# Substitutions in a minibinder against an Immunity protein 30 domain-containing protein

The target is a bacterial Immunity protein 30 domain-containing protein.

Target sequence: MKIEEEYQKIIDYCEQLDYSDLEAVFEYADKKVFGHSSELALIIMINCAIKQPKWLDDIMEHTELLLYYEGNKSIYDYILSKYKTITDKDVLCLLDEFLKILEKKYSKVNVKLERD

Starting binder: SERSRRLLIESVARYLESLIAKGELEKAVDVAEWIAEKYFPELRSVVERAIREGKEPREYAEEFIRALRAL

All structures and binding outcomes here are computer predictions rather than measurements.

## E17L and W34Y

Binder Glu17, in helix 1, grazes target Phe34, while Trp34, in helix 2, rests on target Glu64 and Leu65. If you make E17L and W34Y, predicted binding stays put. Leu17 packs against target Phe34, and Tyr34 lies on target Leu65 and Tyr69, so a smaller aromatic ring may be adequate here. The parent sequence stays.

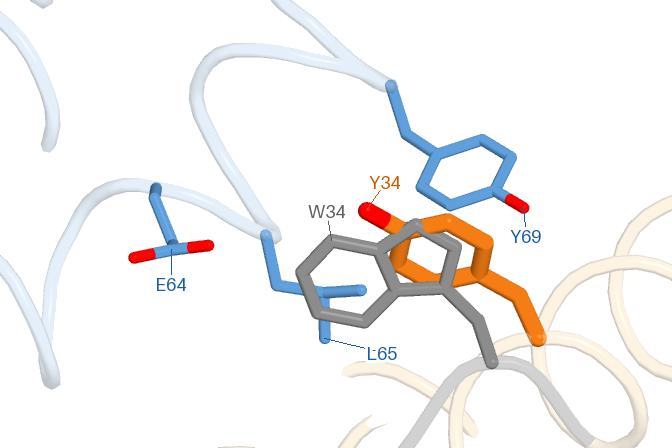
W34Y beside target Glu64, Leu65 and Tyr69, with the old side chain gray, the new one orange and target residues blue. Each close-up shows one of several predicted models, with close polar atoms joined by dashes; the text follows the consensus of the predictions, so the two can differ.

## S4Y and S11N

In helix 1, Ser4 hydrogen-bonds to target Asp58 and Glu61, and Ser11 to target Asp30 and His62. Against the parent sequence, S4Y with S11N is predicted to leave a much poorer binder. The candidate has no reliable placement. A bulky tyrosine might crowd the acidic pair, but either substitution could be responsible.

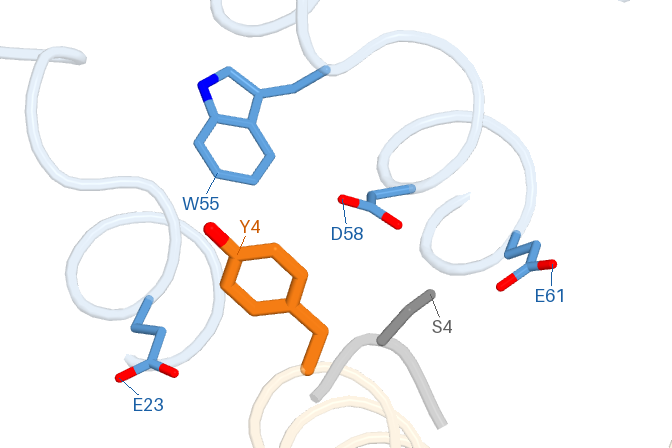
S4Y laid onto the earlier design's pose, with target Glu23, Trp55, Asp58 and Glu61.

## W34Y and Y39H

Binder Trp34 covers target Glu64 and Leu65, and Tyr39 packs on target Glu61 and hydrogen-bonds to Glu64. Versus the parent sequence, the W34Y and Y39H candidate is probably an equally good binder. Tyr34 hydrogen-bonds to target Glu64 and meets Leu65 and Tyr69, while His39 only brushes the glutamates. The Tyr39 contacts seem dispensable or compensated, and neither substitution is kept.

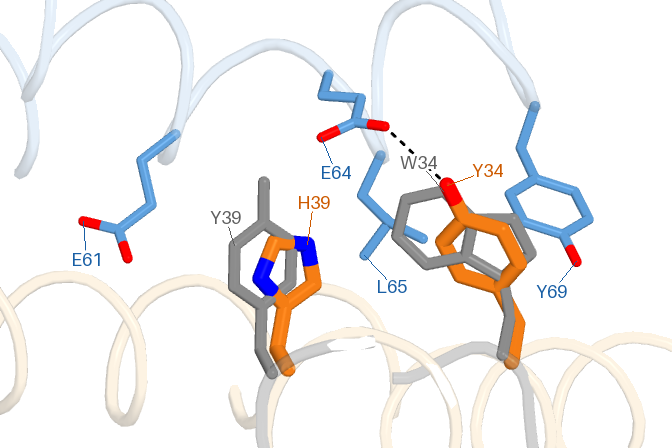
W34Y and Y39H with target Glu61, Glu64, Leu65 and Tyr69.

## K27R and D30S

In helix 2, Lys27 lies against target Tyr69 and forms a salt bridge with Glu70, while the binder's Asp30 skims that tyrosine. With K27R and D30S, predicted binding goes down, and the docking becomes uncertain. Arginine preserves the charge, so its broader tip or the loss of the aspartate may be the difficulty.

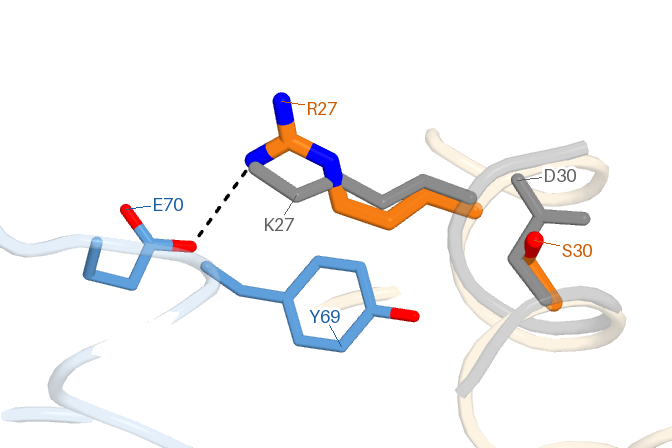
K27R and D30S near target Tyr69 and Glu70.

## E17D and K27M

Binder Glu17 sits at the edge of target Phe34, and Lys27 contacts target Tyr69 and Glu70. Together, E17D and K27M are expected to make a far poorer binder, and no dependable pose emerges. Methionine cannot form the salt bridge, and aspartate favors helices less than glutamate does, so both could contribute.

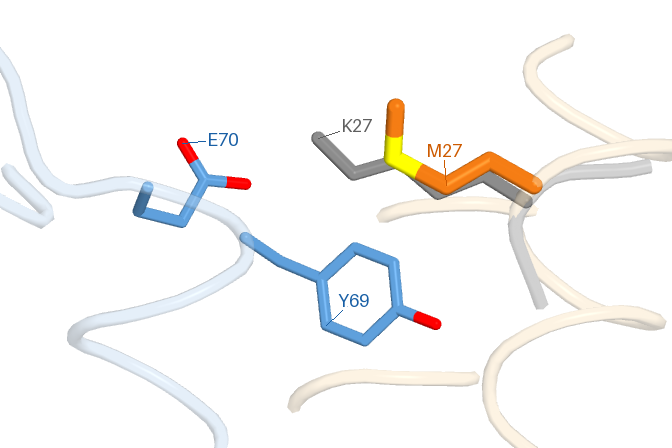
K27M beside target Tyr69 and Glu70.

## L7M and V12Q

In helix 1, Leu7 packs against target Glu23 and Phe26, and Val12 lightly touches target Leu65. The L7M and V12Q candidate is probably a much stronger binder than its parent. Met7 and Gln12 keep the same partners, so the contacts do not explain the gain. Methionine's flexibility or glutamine's greater helix preference may help. This candidate becomes the parent sequence.

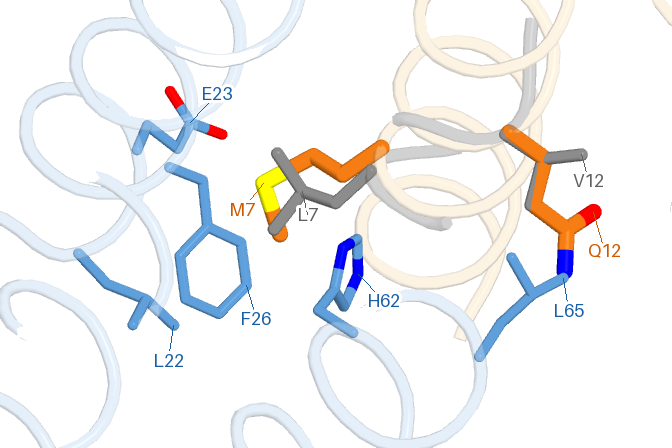
L7M and V12Q with target Leu22, Glu23, Phe26, His62 and Leu65.

## Y15M and L19Q

Binder Tyr15, in helix 1, spans target Val33, Leu65, Leu66, Tyr69 and Glu70, hydrogen-bonding to the last. Leu19 just reaches that glutamate. If you make Y15M and L19Q, predicted binding drops sharply. Met15 loses target Val33 and Glu70, Gln19 makes only glancing contact, and binder Glu24 ends up near the like-charged Glu70. The site plausibly needs both tyrosine's ring and its hydroxyl.

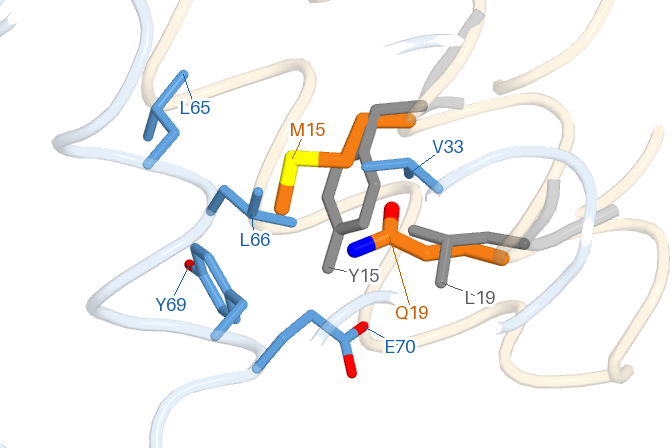
Y15M and L19Q with target Val33, Leu65, Leu66, Tyr69 and Glu70.

## L8Q and R14S

In helix 1, Leu8 leans on target Glu61, and Arg14 forms a salt bridge with target Asp30. Against the parent sequence, L8Q with R14S is predicted to give a poorer binder. Gln8 hardly reaches target Glu61, and Ser14 only skims target Asp30 and Phe34. Reduced packing and the missing charge pair are both likely costs.

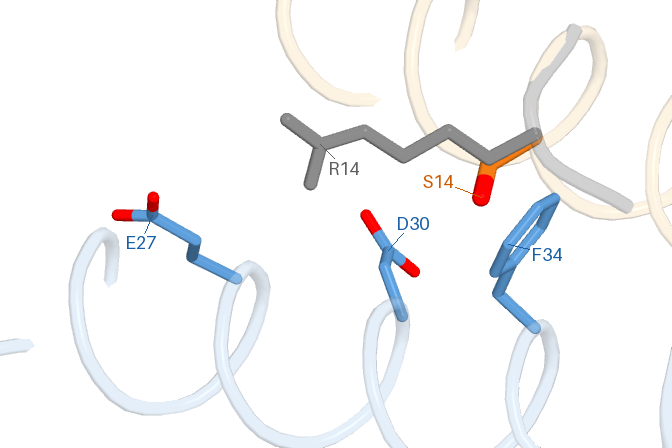
R14S near target Glu27, Asp30 and Phe34.

## K27N and W34S

Binder Lys27 packs on target Tyr69, hydrogen-bonds to its backbone and pairs with Glu70. Trp34 now rests on target Tyr68 and Tyr69. The K27N and W34S candidate is probably by far the weaker binder. Asn27 has no lasting target contact, Ser34 meets only target Leu65, and binder Val31 and Ile35 lose that leucine. Shortening both side chains appears to loosen helix 2.

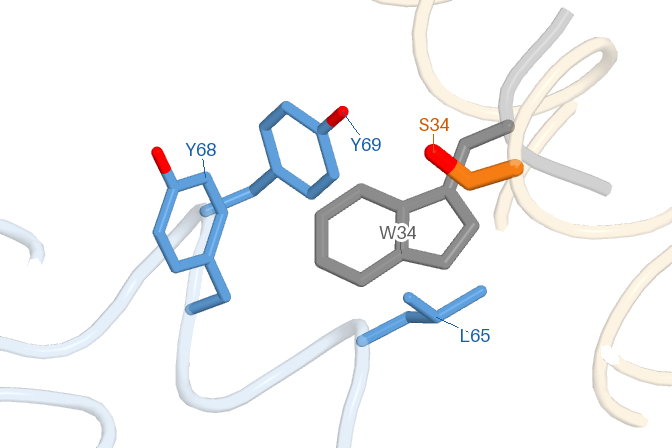
W34S with target Leu65, Tyr68 and Tyr69.

## R3K and Y15W

Binder Arg3, early in helix 1, forms a salt bridge with target Glu23, while Tyr15 joins hydrophobic packing to a hydrogen bond with target Glu70. With R3K and Y15W, computed binding falls steeply. Lys3 preserves the bridge. Trp15 keeps the hydrophobic partners but loses target Glu70, and binder Val31 and Ile35 come off target Leu65. The larger ring is the likelier cause, although it is not tested alone.

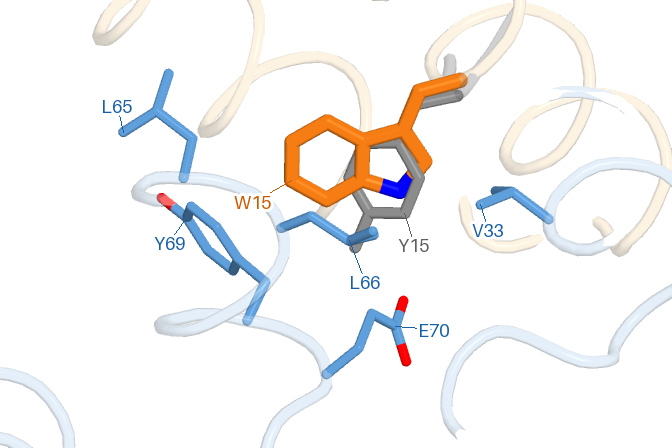
Y15W with target Val33, Leu65, Leu66, Tyr69 and Glu70.

## S11F and Y39T

Binder Ser11 hydrogen-bonds to target Asp30 and touches His62, and Tyr39 hydrogen-bonds to target Glu64. S11F with Y39T is predicted to leave a better binder than the parent sequence. Phe11 packs against target Asp30, Val33, Phe34 and Leu66, while Thr39 only grazes target Glu61. Burying this largely hydrophobic patch may outweigh the lost hydrogen bonds, including that of binder Ser4 to target Asp58. Both substitutions join Met7 and Gln12 in the new parent sequence.

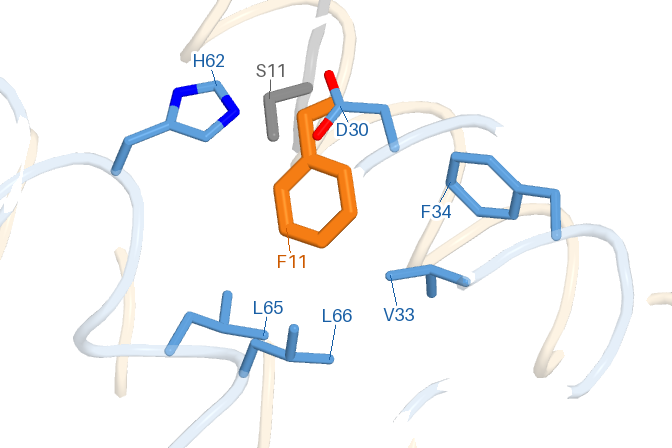
S11F with target Asp30, Val33, Phe34, His62, Leu65 and Leu66.

## L8K and Y15D

Binder Leu8 lies across target Glu61 and His62. Tyr15 contacts target Val33, Phe34 and Leu65 and hydrogen-bonds to Glu70. Versus the parent sequence, the L8K and Y15D candidate is probably a much weaker binder, and its position on the target is unresolved. Aspartate would put a negative charge among hydrophobic residues and near target Glu70, though the lysine may also contribute.

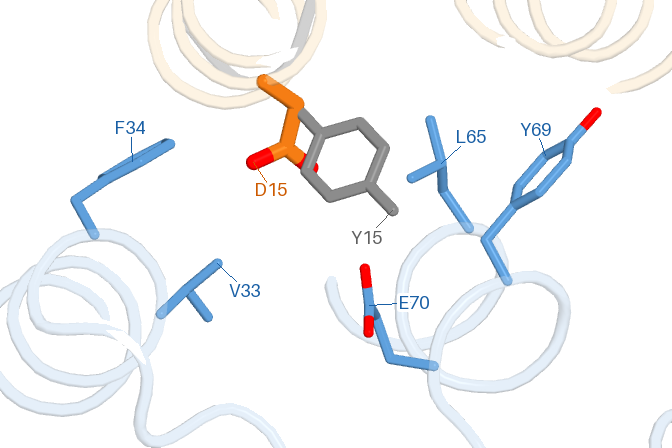
Y15D laid onto the earlier design's pose, with target Val33, Phe34, Leu65, Tyr69 and Glu70.

## M7R and L8D

Binder Met7 covers target Glu23, Phe26 and Glu27, and Leu8 rests on target Glu61 and His62. If you make M7R and L8D, predicted binding goes down a long way. Arg7 packs on target Phe26 and His62 without pairing with the glutamates. Asp8 hydrogen-bonds to target His62 but sits close to Glu61. Charge repulsion and lost nonpolar packing probably outweigh the new bond.

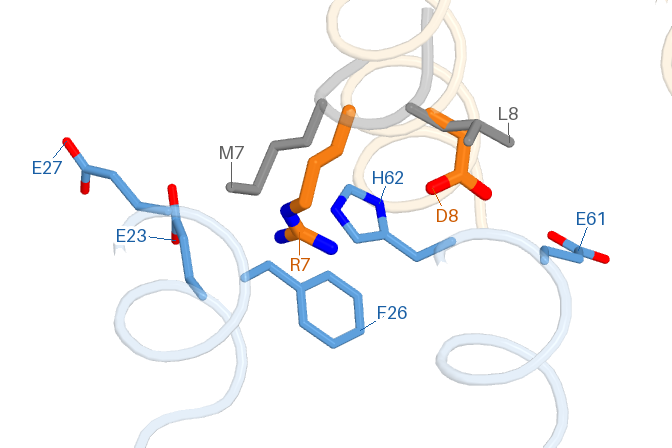
M7R and L8D with target Glu23, Phe26, Glu27, Glu61 and His62.

## F11S and E26D

Binder Phe11 sits against target Asp30, Val33, Phe34 and Leu66, whereas Glu26, in helix 2, has no persistent target partner. F11S with E26D is expected to make a poorer binder. Ser11 recovers its hydrogen bond to target Asp30 but leaves the hydrophobic residues, and Asp26 stays out of contact. This points to the phenyl ring as the useful part of the earlier S11F and Y39T pair.

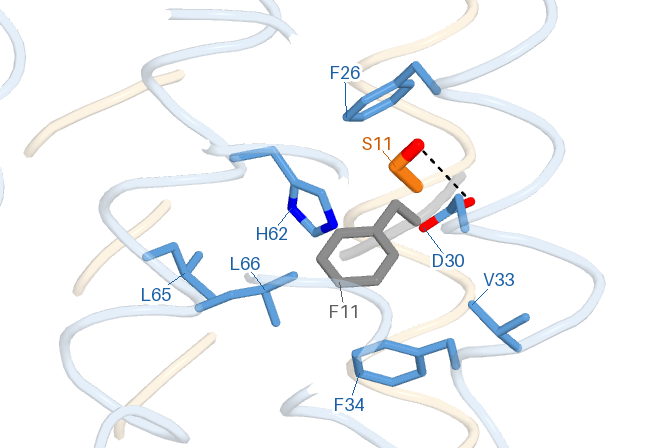
F11S with target Phe26, Asp30, Val33, Phe34, His62, Leu65 and Leu66.

## M7N and Y15K

Binder Met7 packs around target Phe26, and Tyr15 reaches from target Val33 and Phe34 to Leu65 and Glu70. The M7N and Y15K candidate is probably far weaker than the parent sequence. No trustworthy complex is obtained. Lysine could in principle pair with target Glu70, but losing two large packing side chains may cost much more.

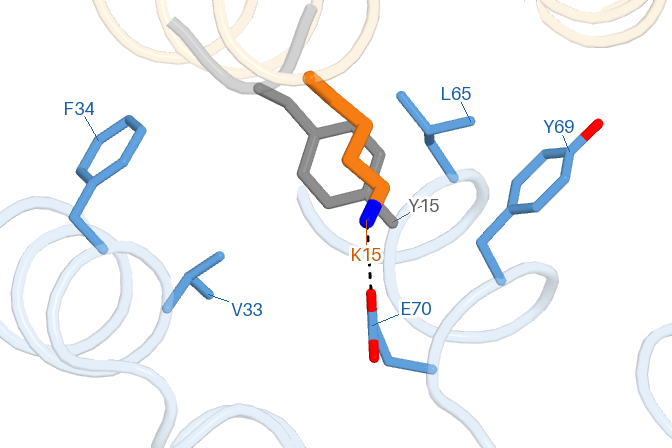
Y15K with target Val33, Phe34, Leu65, Tyr69 and Glu70.

## R3E and F11S

Binder Arg3 pairs with target Glu23, and Phe11 occupies the patch around target Val33 and Phe34. With R3E and F11S, modelled binding goes down. Glu3 brings a like charge near target Glu23, and Ser11 hydrogen-bonds to target Asp30 and His62. Both F11S candidates show a comparable decline, suggesting that the missing ring matters more than the reversed charge.

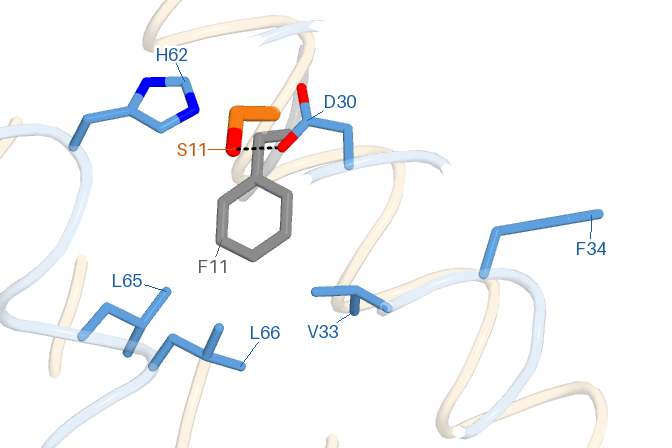
F11S with target Asp30, Val33, Phe34, His62, Leu65 and Leu66.

## R3T and S18P

Binder Arg3 packs and forms a salt bridge with target Glu23, while Ser18, late in helix 1, touches target Phe34. R3T with S18P is predicted to leave the binder essentially unchanged. Thr3 retains the packing without the bridge, and Pro18 makes no sustained target contact. These peripheral interactions seem to add little, and even the helix-breaking proline appears tolerated. The parent sequence is retained.

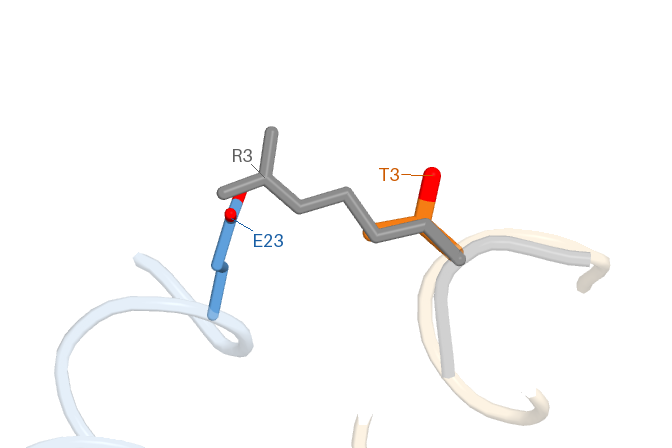
R3T beside target Glu23.

## F11M and W34Y

Binder Phe11 contacts target Asp30, Val33, Phe34 and Leu66, and Trp34 spans target Glu64, Leu65, Tyr68 and Tyr69. Versus the parent sequence, the F11M and W34Y candidate is probably the weaker binder. The pose shifts, with Met11 reaching target Phe26, Phe34, Met45, Ile59 and His62, and Tyr34 keeping only target Leu65 and Tyr69. Because W34Y was tolerated in earlier pairs, the loss of phenylalanine's flat ring is the likelier cause.

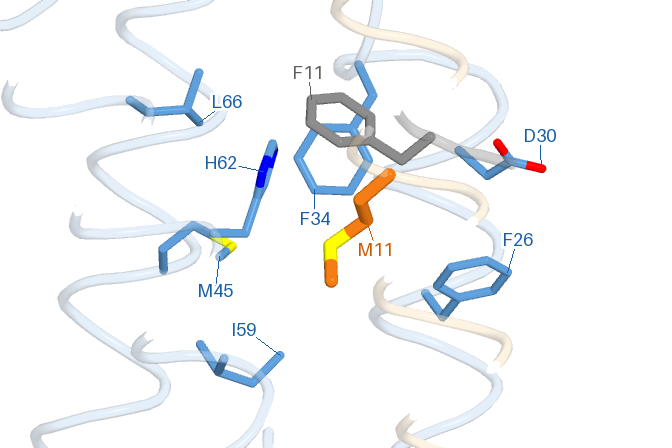
F11M with target Phe26, Asp30, Phe34, Met45, Ile59, His62 and Leu66.

## L7M, S11F, V12Q and Y39T together

The best design overall carries these four substitutions. It is predicted to bind far better than the starting binder, with a confidently modelled interface.

Final binder: SERSRRMLIEFQARYLESLIAKGELEKAVDVAEWIAEKTFPELRSVVERAIREGKEPREYAEEFIRALRAL

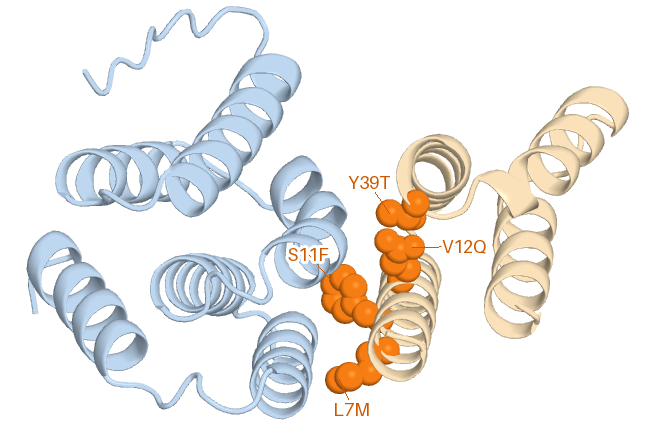
The final complex, with the target pale blue, the binder pale orange and the side chains that differ from the start as orange spheres.

The predictions favor large, uncharged side chains along binder helix 1: Met7 on target Phe26, Leu8 across target Glu61 and His62, and Phe11 on target Val33, Phe34 and Leu66. Tyr15 is preferred over every replacement tried, plausibly because it combines packing with a hydrogen bond to target Glu70. Gln12, against target Leu65, is worth keeping alongside Met7, since their effects are never separated.

On helix 2, they favor Lys27 against target Tyr69 and Glu70, and an aromatic residue at position 34, preferably tryptophan, over target Leu65 and Tyr69. Binder Val31 and Ile35 complete that nonpolar surface. Binder positions 3, 17, 18 and 39 look more permissive.

Because every substitution is tested in a pair, these assignments remain inferences. The predictions argue against charged or small polar residues at binder positions 7, 8 and 15, against giving up the ring at 11, and against shortening 27 and 34 together. Although this target face is rich in acidic residues, it appears to reward well-fitted hydrophobic packing more than added positive charge.